Designing a nanobody against a DUF2493 domain-containing protein

The binder covers a surface of short helices and loops on a DUF2493 domain-containing protein. This patch combines an exposed tryptophan and leucines with positively charged arginines and with glycines, which leave the backbone accessible.

The target sequence is: MRLVVTGGRDYCDTARIWAALDELHARRPVSVLIEGEARGVDARARVWAKRKGIAVDSYPADWSTGLGAGLQRNEAMVYMGNPDFGLVFPGGRGTAHMRQCLIRAGIPFEDVAP

The starting nanobody (VHH) is: QVQLQESGGGLVQAGGSLRLSCAASGSIISGNENGWYRQAPGKEREFVAAIVEGGDTEYADSVKGRFTISRDNAKNTVYLQMNSLKPEDTAVYYCAVLDLDRLGKMYWGQGTQVTVSS

Here is the predicted structure of the unmutated complex.
């Protein structure tokens, strides 16, 4: 499946991030990891995918467009990334925006407890 | 309603420094995207710097290494430290906040004039 991940820039619990990814991958094999190139969850999920030999589809924000570049990146992760499932780690308002993008697109997701 | 007020603008010689402040009347700074834009006479408003949720910073290429954005959540204030100023930096500087809870809602300050003499 094509898995999108999101979570806080300050969520740095690598062991929990990788355990959640391993558990999901065992239930439903991940073929592509979609992530937004932020620090925190995105960075650690990218390392996990590379160690597993899983393809990574990265969506960097384009800050030349000014404020809101991160939100535009979140929307692109959904409508251009075409995820099958989402894994939502603890985060702030940017993570809440990503969760809303998944809801609006009708994409199923799982929240990881804090 | 939320209001943004810039201060710290003025006249400075090239090579000098200024520190701009942006104080918010409401609790809009913490947890949002905060930024600075500028508009020179006869030009469109351009992006200068941002500080995002979580504290990461972004800069326009023209100001990288000379300008530093920072945020004090306790004082509900955003700063722009401007060093090694050039005449090309002459503009009205605007504070901006993107409210992440109200998507697409931008708050703008009134602007403060920065003039860099050669």
């Amino acid at each position: 499946m094509r898995l999108v991940v999101t979570g806080g820039r300050d969520y740095c619990d690598t062991a929990r991030i990788w355990a959640a990814l391993d558990e999901l991958h065992a239930r439903r094999p991940v073929s592509v990891l979609i992530e937004g190139e932020a620090r925190g969850v995105d960075a650690r999920a990218r390392v996990w995918a590379k160690r597993k030999g899983i393809a990574v589809d990265s969506y960097p924000a384009d800050w030349s467009t000014g404020l809101g570049a991160g939100l535009q990146r979140n929307e692109a992760m959904v409508y251009m990334g075409n995820p099958d499932f989402g894994l939502v780690f603890p985060g702030g308002r940017g993570t809440a925006h990503m969760r809303q993008c998944l809801i609006r697109a009708g994409i199923p997701f799982e929240d990881v407890a804090p | 309603q939320v209001q943004l007020q810039e201060s710290g603008g003025g006249l400075v010689q090239a090579g000098g420094s200024l520190r701009l402040s942006c104080a918010a009347s409401g609790s809009i700074i913490s947890g949002n995207e905060n930024g600075w834009y500028r508009q020179a006479p006869g030009k469109e408003r351009e992006f200068v710097a941002a500080i995002v949720e979580g504290g990461d910073t972004e800069y326009a290429d023209s100001v990288k290494g000379r300008f530093t954005i920072s945020r004090d959540n306790a004082k509900n204030t955003v700063y722009l430290q401007m060093n090694s100023l050039k005449p090309e930096d002459t503009a009205v500087y605007y504070c901006a906040v993107l409210d992440l809870d109200r998507l697409g809602k931008m708050y703008w300050g009134q602007g403060t004039q920065v003039t860099v003499s050669s």

Residues are numbered sequentially along each chain, without an antibody numbering scheme. All structures and binding outcomes here come from computation, not experiment. Each variant is compared with the parent, the best design so far. Mutations are always in the binder, whose binding loops are CDR1, CDR2 and CDR3.

We begin with Val52→Ile in CDR2 and Leu100→Phe in CDR3. Val52 rests against the target's Arg9 and Trp63, and Leu100 against its Leu71 and Arg93. The modelled interface improves, and this variant becomes the parent. Ile52 keeps only Trp63, while Phe100 keeps the leucine's partners. The binder's Phe47 gains contact with Trp63, its Glu33 loses it, and its Ser30 and Gly31 give up backbone hydrogen bonds to Arg93. Larger nonpolar side chains may fill the space better, though neither mutation can be credited alone.

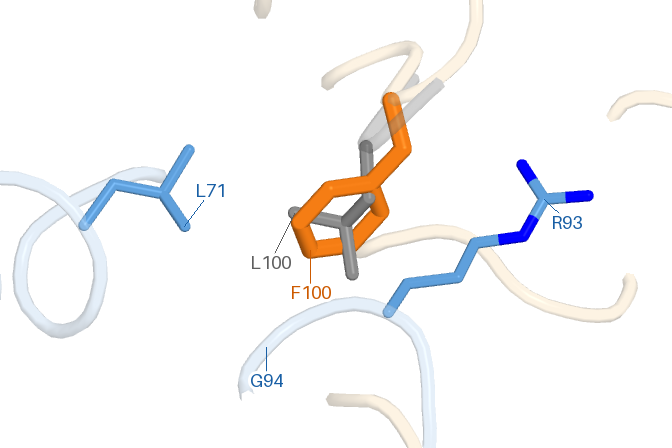
Leu100→Phe beside the target's Leu71, Arg93 and Gly94, with the old side chain gray, the new one orange and target residues blue. Only one of the repeated predictions is pictured each time, with dashes for its possible hydrogen bonds; a bond that most other predictions lack is treated as absent in the text.

Gly55→Asp alters a CDR2 position with no steady target contact. Predicted binding is essentially unchanged, so the parent stays. The aspartate also finds no lasting partner, which probably explains the tolerance.

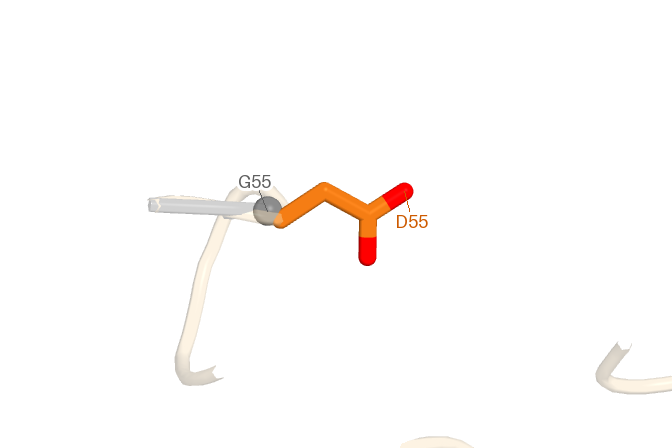
Gly55→Asp, with no target residue near enough to be drawn.

Ala50→Met in CDR2 and Ala96→Trp in CDR3 replace small residues that only graze the target's Leu67. The pair is predicted to be severely damaging. No reliable binding pose emerges, so new contacts cannot be read. Crowding near Leu67 is plausible, from either side chain or both.

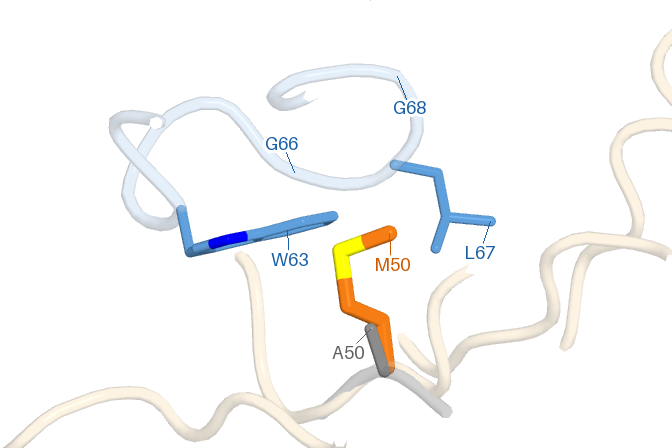
Ala50→Met overlaid on the parent's pose, near the target's Trp63, Gly66, Leu67 and Gly68.

Asp56→Glu in CDR2 comes with Asp101→Tyr in CDR3. Asp56 forms salt bridges with the target's Arg9 and Arg39 and packs against Arg39, while Asp101 pairs with its Arg93. The calculation strongly disfavors the variant. Glu56 retains the salt bridges without the packing, and Tyr101 lies against Arg93 and hydrogen bonds to it. Losing the charge pair at 101 may be costly, but the longer acid at 56 could also contribute.

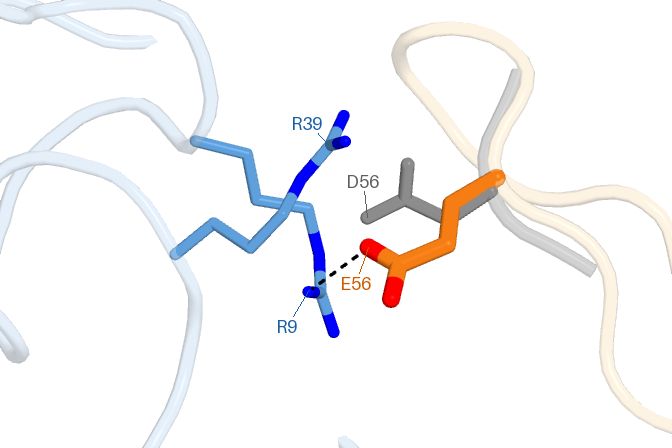
Asp56→Glu with the target's Arg9 and Arg39.

Next are Gly31→Ile in CDR1, where the glycine scarcely reaches the target's Arg93, and Phe100→Val, where the ring lies against its Leu71 and Arg93. Predicted binding is reduced. Both new side chains touch Arg93, but Val100 falls short of Leu71. That lost nonpolar contact is a likely cost, although the isoleucine may also constrain its loop.

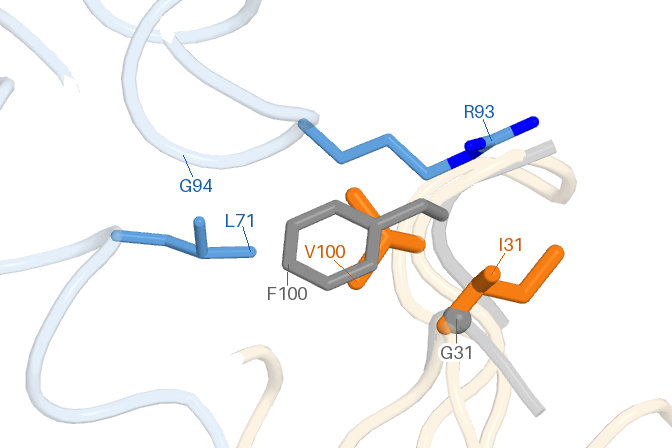
Phe100→Val and Gly31→Ile near the target's Leu71, Arg93 and Gly94.

Asp56→Ser changes just the acid that pairs with the target's Arg9 and Arg39. This is predicted to be harmful. Serine offers Arg39 a hydrogen bond but no salt bridge, and the binder's Gly54 loses its backbone hydrogen bond to that arginine. A neutral hydroxyl seems a poor substitute for a carboxylate between positive charges.

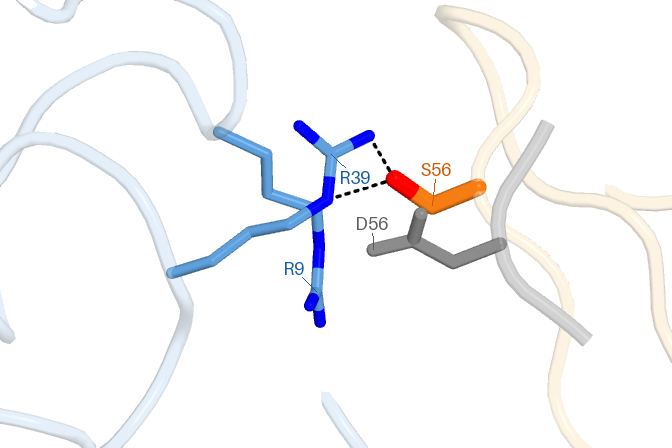
Asp56→Ser beside the target's Arg9 and Arg39.

Leu98→Val and Phe100→Leu both lie in CDR3, where Leu98 contacts the target's Leu67 and Phe100 its Leu71 and Arg93. The modelled interface deteriorates sharply. Val98 touches Leu67 and Gly68, Leu100 keeps the ring's partners, and the binder's Phe47 leaves Trp63. The contacts hardly explain so large a loss, though smaller side chains may fit less snugly.

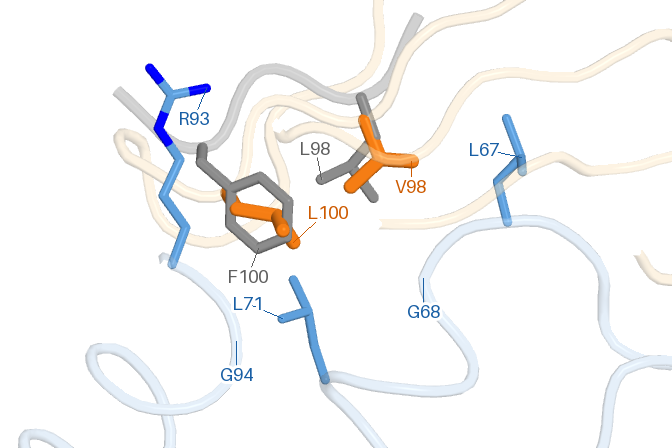
Phe100→Leu and Leu98→Val among the target's Leu67, Gly68, Leu71, Arg93 and Gly94.

Asn34→Gln in CDR1 accompanies Glu58→Arg in CDR2. Asn34 only brushes the target's Leu67, and Glu58 leans on its Trp63. The combination is predicted to be tolerated, without gain, and the parent stays. Gln34 remains marginal, while Arg58 keeps Trp63 but brings positive charge near the target's Arg9. Packing on the ring may matter more here than charge.

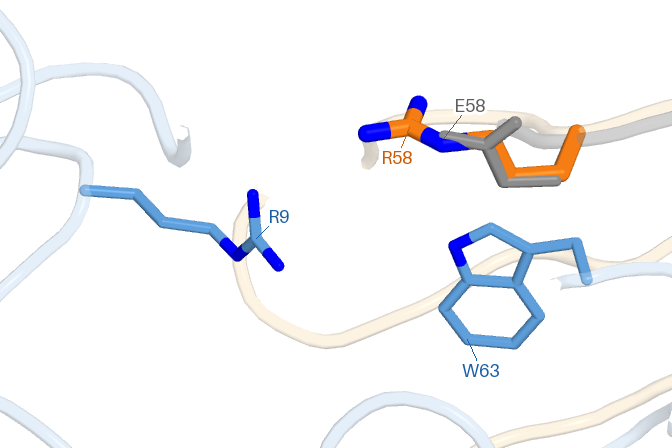
Glu58→Arg with the target's Arg9 and Trp63.

Glu33→Ser replaces a CDR1 side chain that hydrogen bonds to the backbone of the target's Gly68. The calculation disfavors it. Serine merely skims Leu67, and nearby contacts rearrange, with the binder's Phe47 leaving the target's Gly66 and its Gly54 releasing Arg39. Serine is presumably too short to reach the Gly68 backbone.

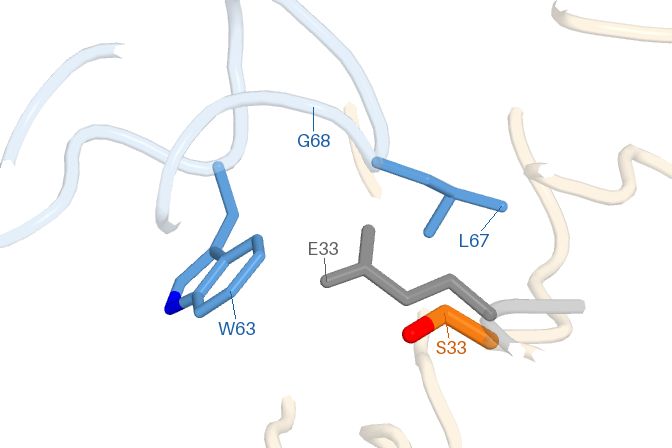
Glu33→Ser near the target's Trp63, Leu67 and Gly68.

Gly35→Pro affects a CDR1 residue in only faint contact with the target's Leu67. It is predicted to be very harmful. The variant cannot be placed on the target with confidence. Proline restricts the backbone and removes its amide hydrogen, so it may distort the nanobody here.

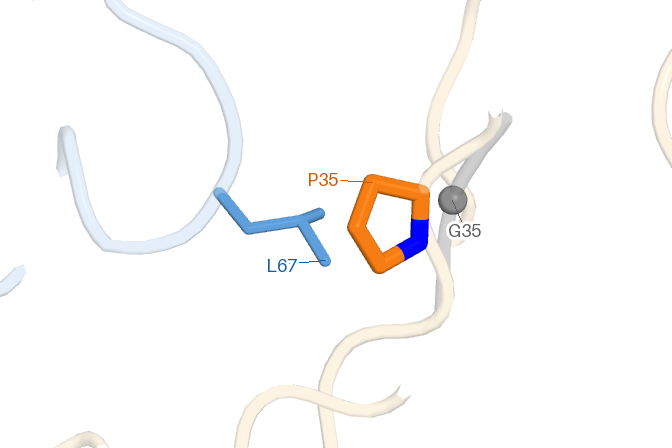
Gly35→Pro superimposed on the parent's pose, beside the target's Leu67.

Ile52→Thr is combined with Asp56→Ser. The isoleucine sits on the target's Trp63, and the aspartate pairs with its Arg9 and Arg39. Predicted binding is greatly reduced. Thr52 still touches Trp63 and Ser56 touches Arg9, but the salt bridges vanish, as do hydrogen bonds from the binder's Glu53 to Gly94 and Gly54 to Arg39. The loss exceeds that of Asp56→Ser alone, suggesting that the smaller, more polar threonine adds a cost.

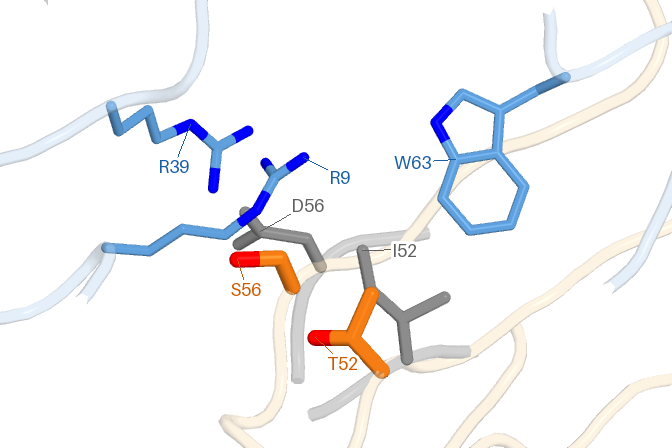
Asp56→Ser and Ile52→Thr with the target's Arg9, Arg39 and Trp63.

Gly31→Ile now comes with Ala50→Val. These residues lie at the edge of contact with the target's Arg93 and Leu67, respectively. The variant is predicted to be highly damaging. Ile31 stays peripheral and Val50 meets Trp63 and Leu67, but the binder's Glu53 loses its packing on Gly92 and its hydrogen bond to the Arg93 backbone. Added bulk may push the binder out of register, so new contacts need not mean a better fit.

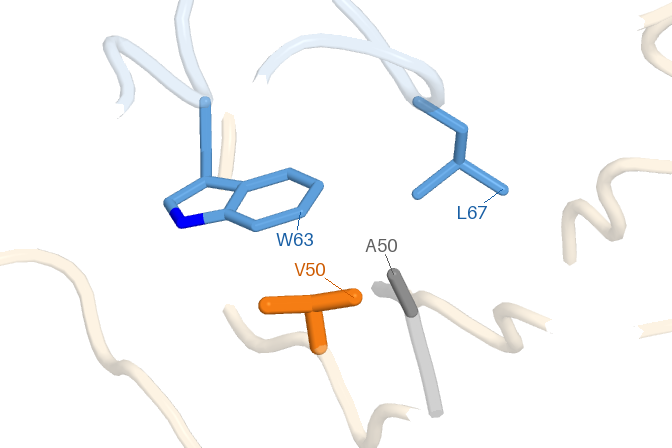
Ala50→Val beside the target's Trp63 and Leu67.

Glu33→Met puts a long nonpolar side chain in place of the acid bonded to the target's Gly68 backbone. The modelled interface deteriorates badly. Methionine makes only glancing contact with Leu67, and the surroundings shift much as they do with serine. Length alone seems insufficient without a good hydrogen bond acceptor.

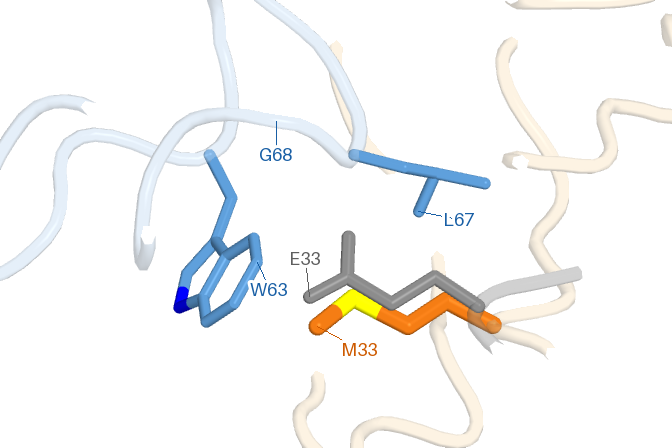
Glu33→Met near the target's Trp63, Leu67 and Gly68.

Glu58→Lys reverses the charge of a residue resting on the target's Trp63. The calculation favors it, and it joins the parent. Lys58 keeps that contact, and the binder's Glu33 regains its packing on Trp63. An amine may suit the aromatic ring, but arginine alongside Gln34 brings no gain, so positive charge is an incomplete explanation.

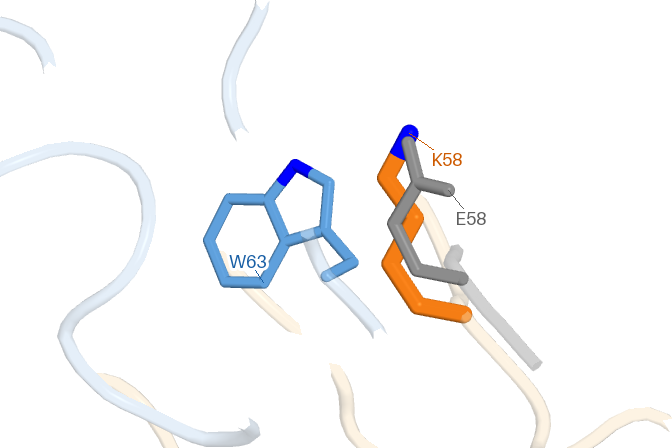
Glu58→Lys against the target's Trp63.

Glu33→His is paired with Phe100→Gln. Glu33 touches the target's Trp63 and bonds to its Gly68 backbone, while Phe100 covers its Leu71 and Arg93. Predicted binding is much reduced. His33 packs against Trp63 and Leu67 without the Gly68 bond. Gln100 keeps the ring's partners and adds a hydrogen bond to the Gly94 backbone, while the binder's Asp56 loses its salt bridge to Arg9. The new bond apparently cannot offset these losses.

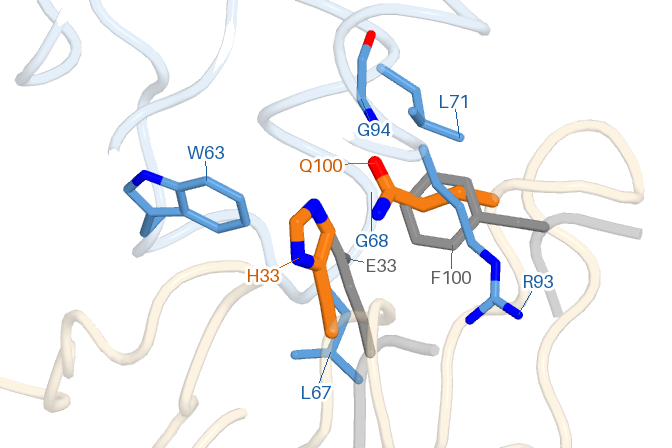
Phe100→Gln and Glu33→His with the target's Trp63, Leu67, Gly68, Leu71, Arg93 and Gly94.

Gly55→Asp returns, together with Gly104→Asn in CDR3. Neither glycine has a steady target contact. The pair is predicted to be advantageous, and both mutations are carried forward. Asp55 still has no partner, whereas Asn104 settles against the target's Leu71. Since Gly55→Asp alone is neutral in an earlier parent, the added cover on Leu71 is the likelier source of the gain.

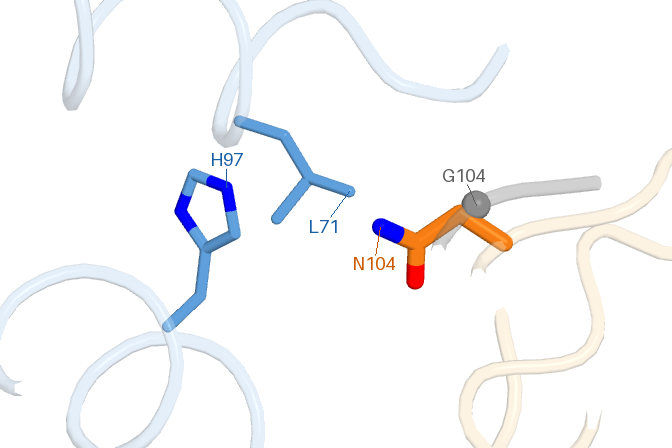
Gly104→Asn near the target's Leu71 and His97.

Gly31→Asp and Glu53→Arg come next. Gly31 hardly contacts the target's Arg93, while Glu53 in CDR2 packs against its Gly92 and Arg93 and hydrogen bonds to the backbone of Arg93 and Gly94. The calculation heavily disfavors this variant. Asp31 gains packing and a backbone hydrogen bond with Arg93, but Arg53 loses the glutamate's contacts and approaches the target's Arg9. Lost backbone bonds and charge repulsion probably outweigh the new contacts.

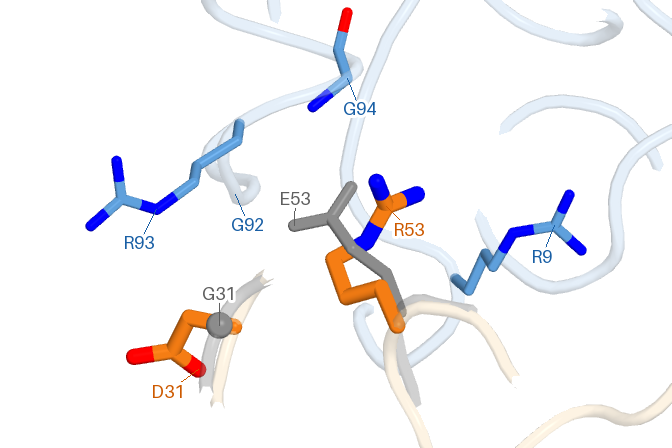
Glu53→Arg and Gly31→Asp with the target's Arg9, Gly92, Arg93 and Gly94.

Glu33→Gln is tested with Met106→Phe in CDR3. Glu33 bonds to the target's Gly68 backbone, and Met106 lies on its Leu67. The result is predicted to be harmful. Both contacts survive, yet the binder's Glu53 loses its hold on Gly92 and Arg93. Either the neutral amide or the rigid ring might shift the pose, and the contacts do not say which.

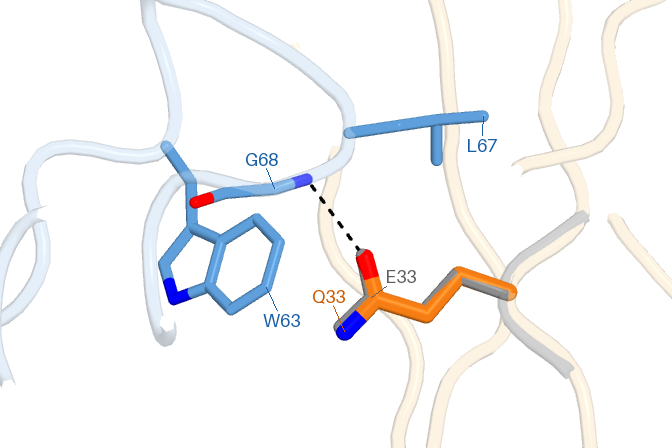
Glu33→Gln near the target's Trp63, Leu67 and Gly68.

Asp56→Gln and Asp101→Trp replace the acids paired with the target's Arg9 and Arg39, and with its Arg93, respectively. The modelled interface deteriorates greatly. Gln56 hydrogen bonds to Arg9 and Trp101 lies against Arg93, but the salt bridges are gone. Neutral contacts appear unable to replace charge pairing here.

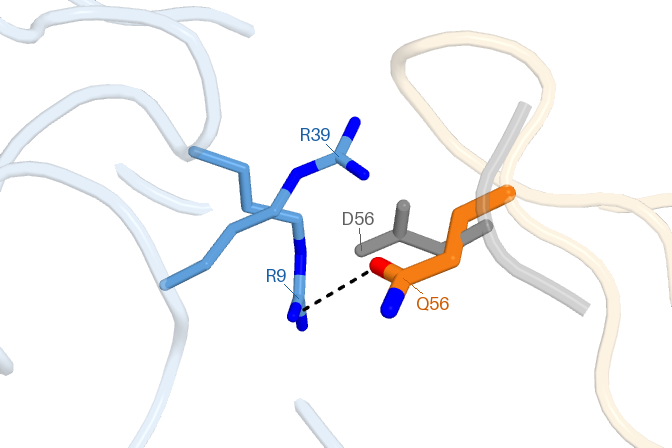
Asp56→Gln beside the target's Arg9 and Arg39.

The best design overall carries Val52→Ile, Gly55→Asp, Glu58→Lys, Leu100→Phe and Gly104→Asn. Its predicted binding is far better than that of the start, and its interface is modelled with confidence.

Its sequence is: QVQLQESGGGLVQAGGSLRLSCAASGSIISGNENGWYRQAPGKEREFVAAIIEGDDTKYADSVKGRFTISRDNAKNTVYLQMNSLKPEDTAVYYCAVLDFDRLNKMYWGQGTQVTVSS

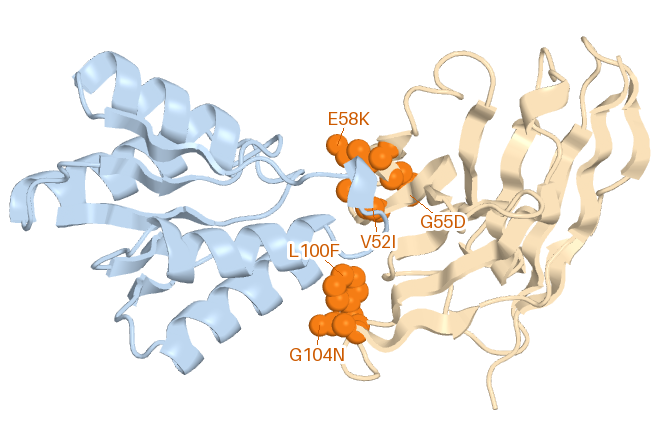
The final complex, with the target pale blue, the binder pale orange and side chains that differ from the start as orange spheres.

The predictions favor a binder that meets the target's arginines and exposed backbone with acids. Asp56 pairs with the target's Arg9 and Arg39, and Asp101 with its Arg93. Glu33 reaches the target's Gly68 backbone, and Glu53 that of Arg93 and Gly94. The evidence is most direct at binder positions 33 and 56, where single mutations isolate the effect.

The favored design also covers the nonpolar surface closely. The binder's Phe47, Ile52 and Lys58 rest on Trp63, its Tyr37, Leu98 and Met106 on Leu67, and its Leu98, Phe100 and Asn104 on Leu71, although framework residues Tyr37 and Phe47 remain untested. Binder position 55 accepts glycine or aspartate. The calculations argue against replacing the key acids with neutral or positive residues and against proline at 35. With less certainty, because these mutations come in pairs, they also disfavor smaller side chains at 52, 98 and 100 and added bulk at 31, 50 and 96.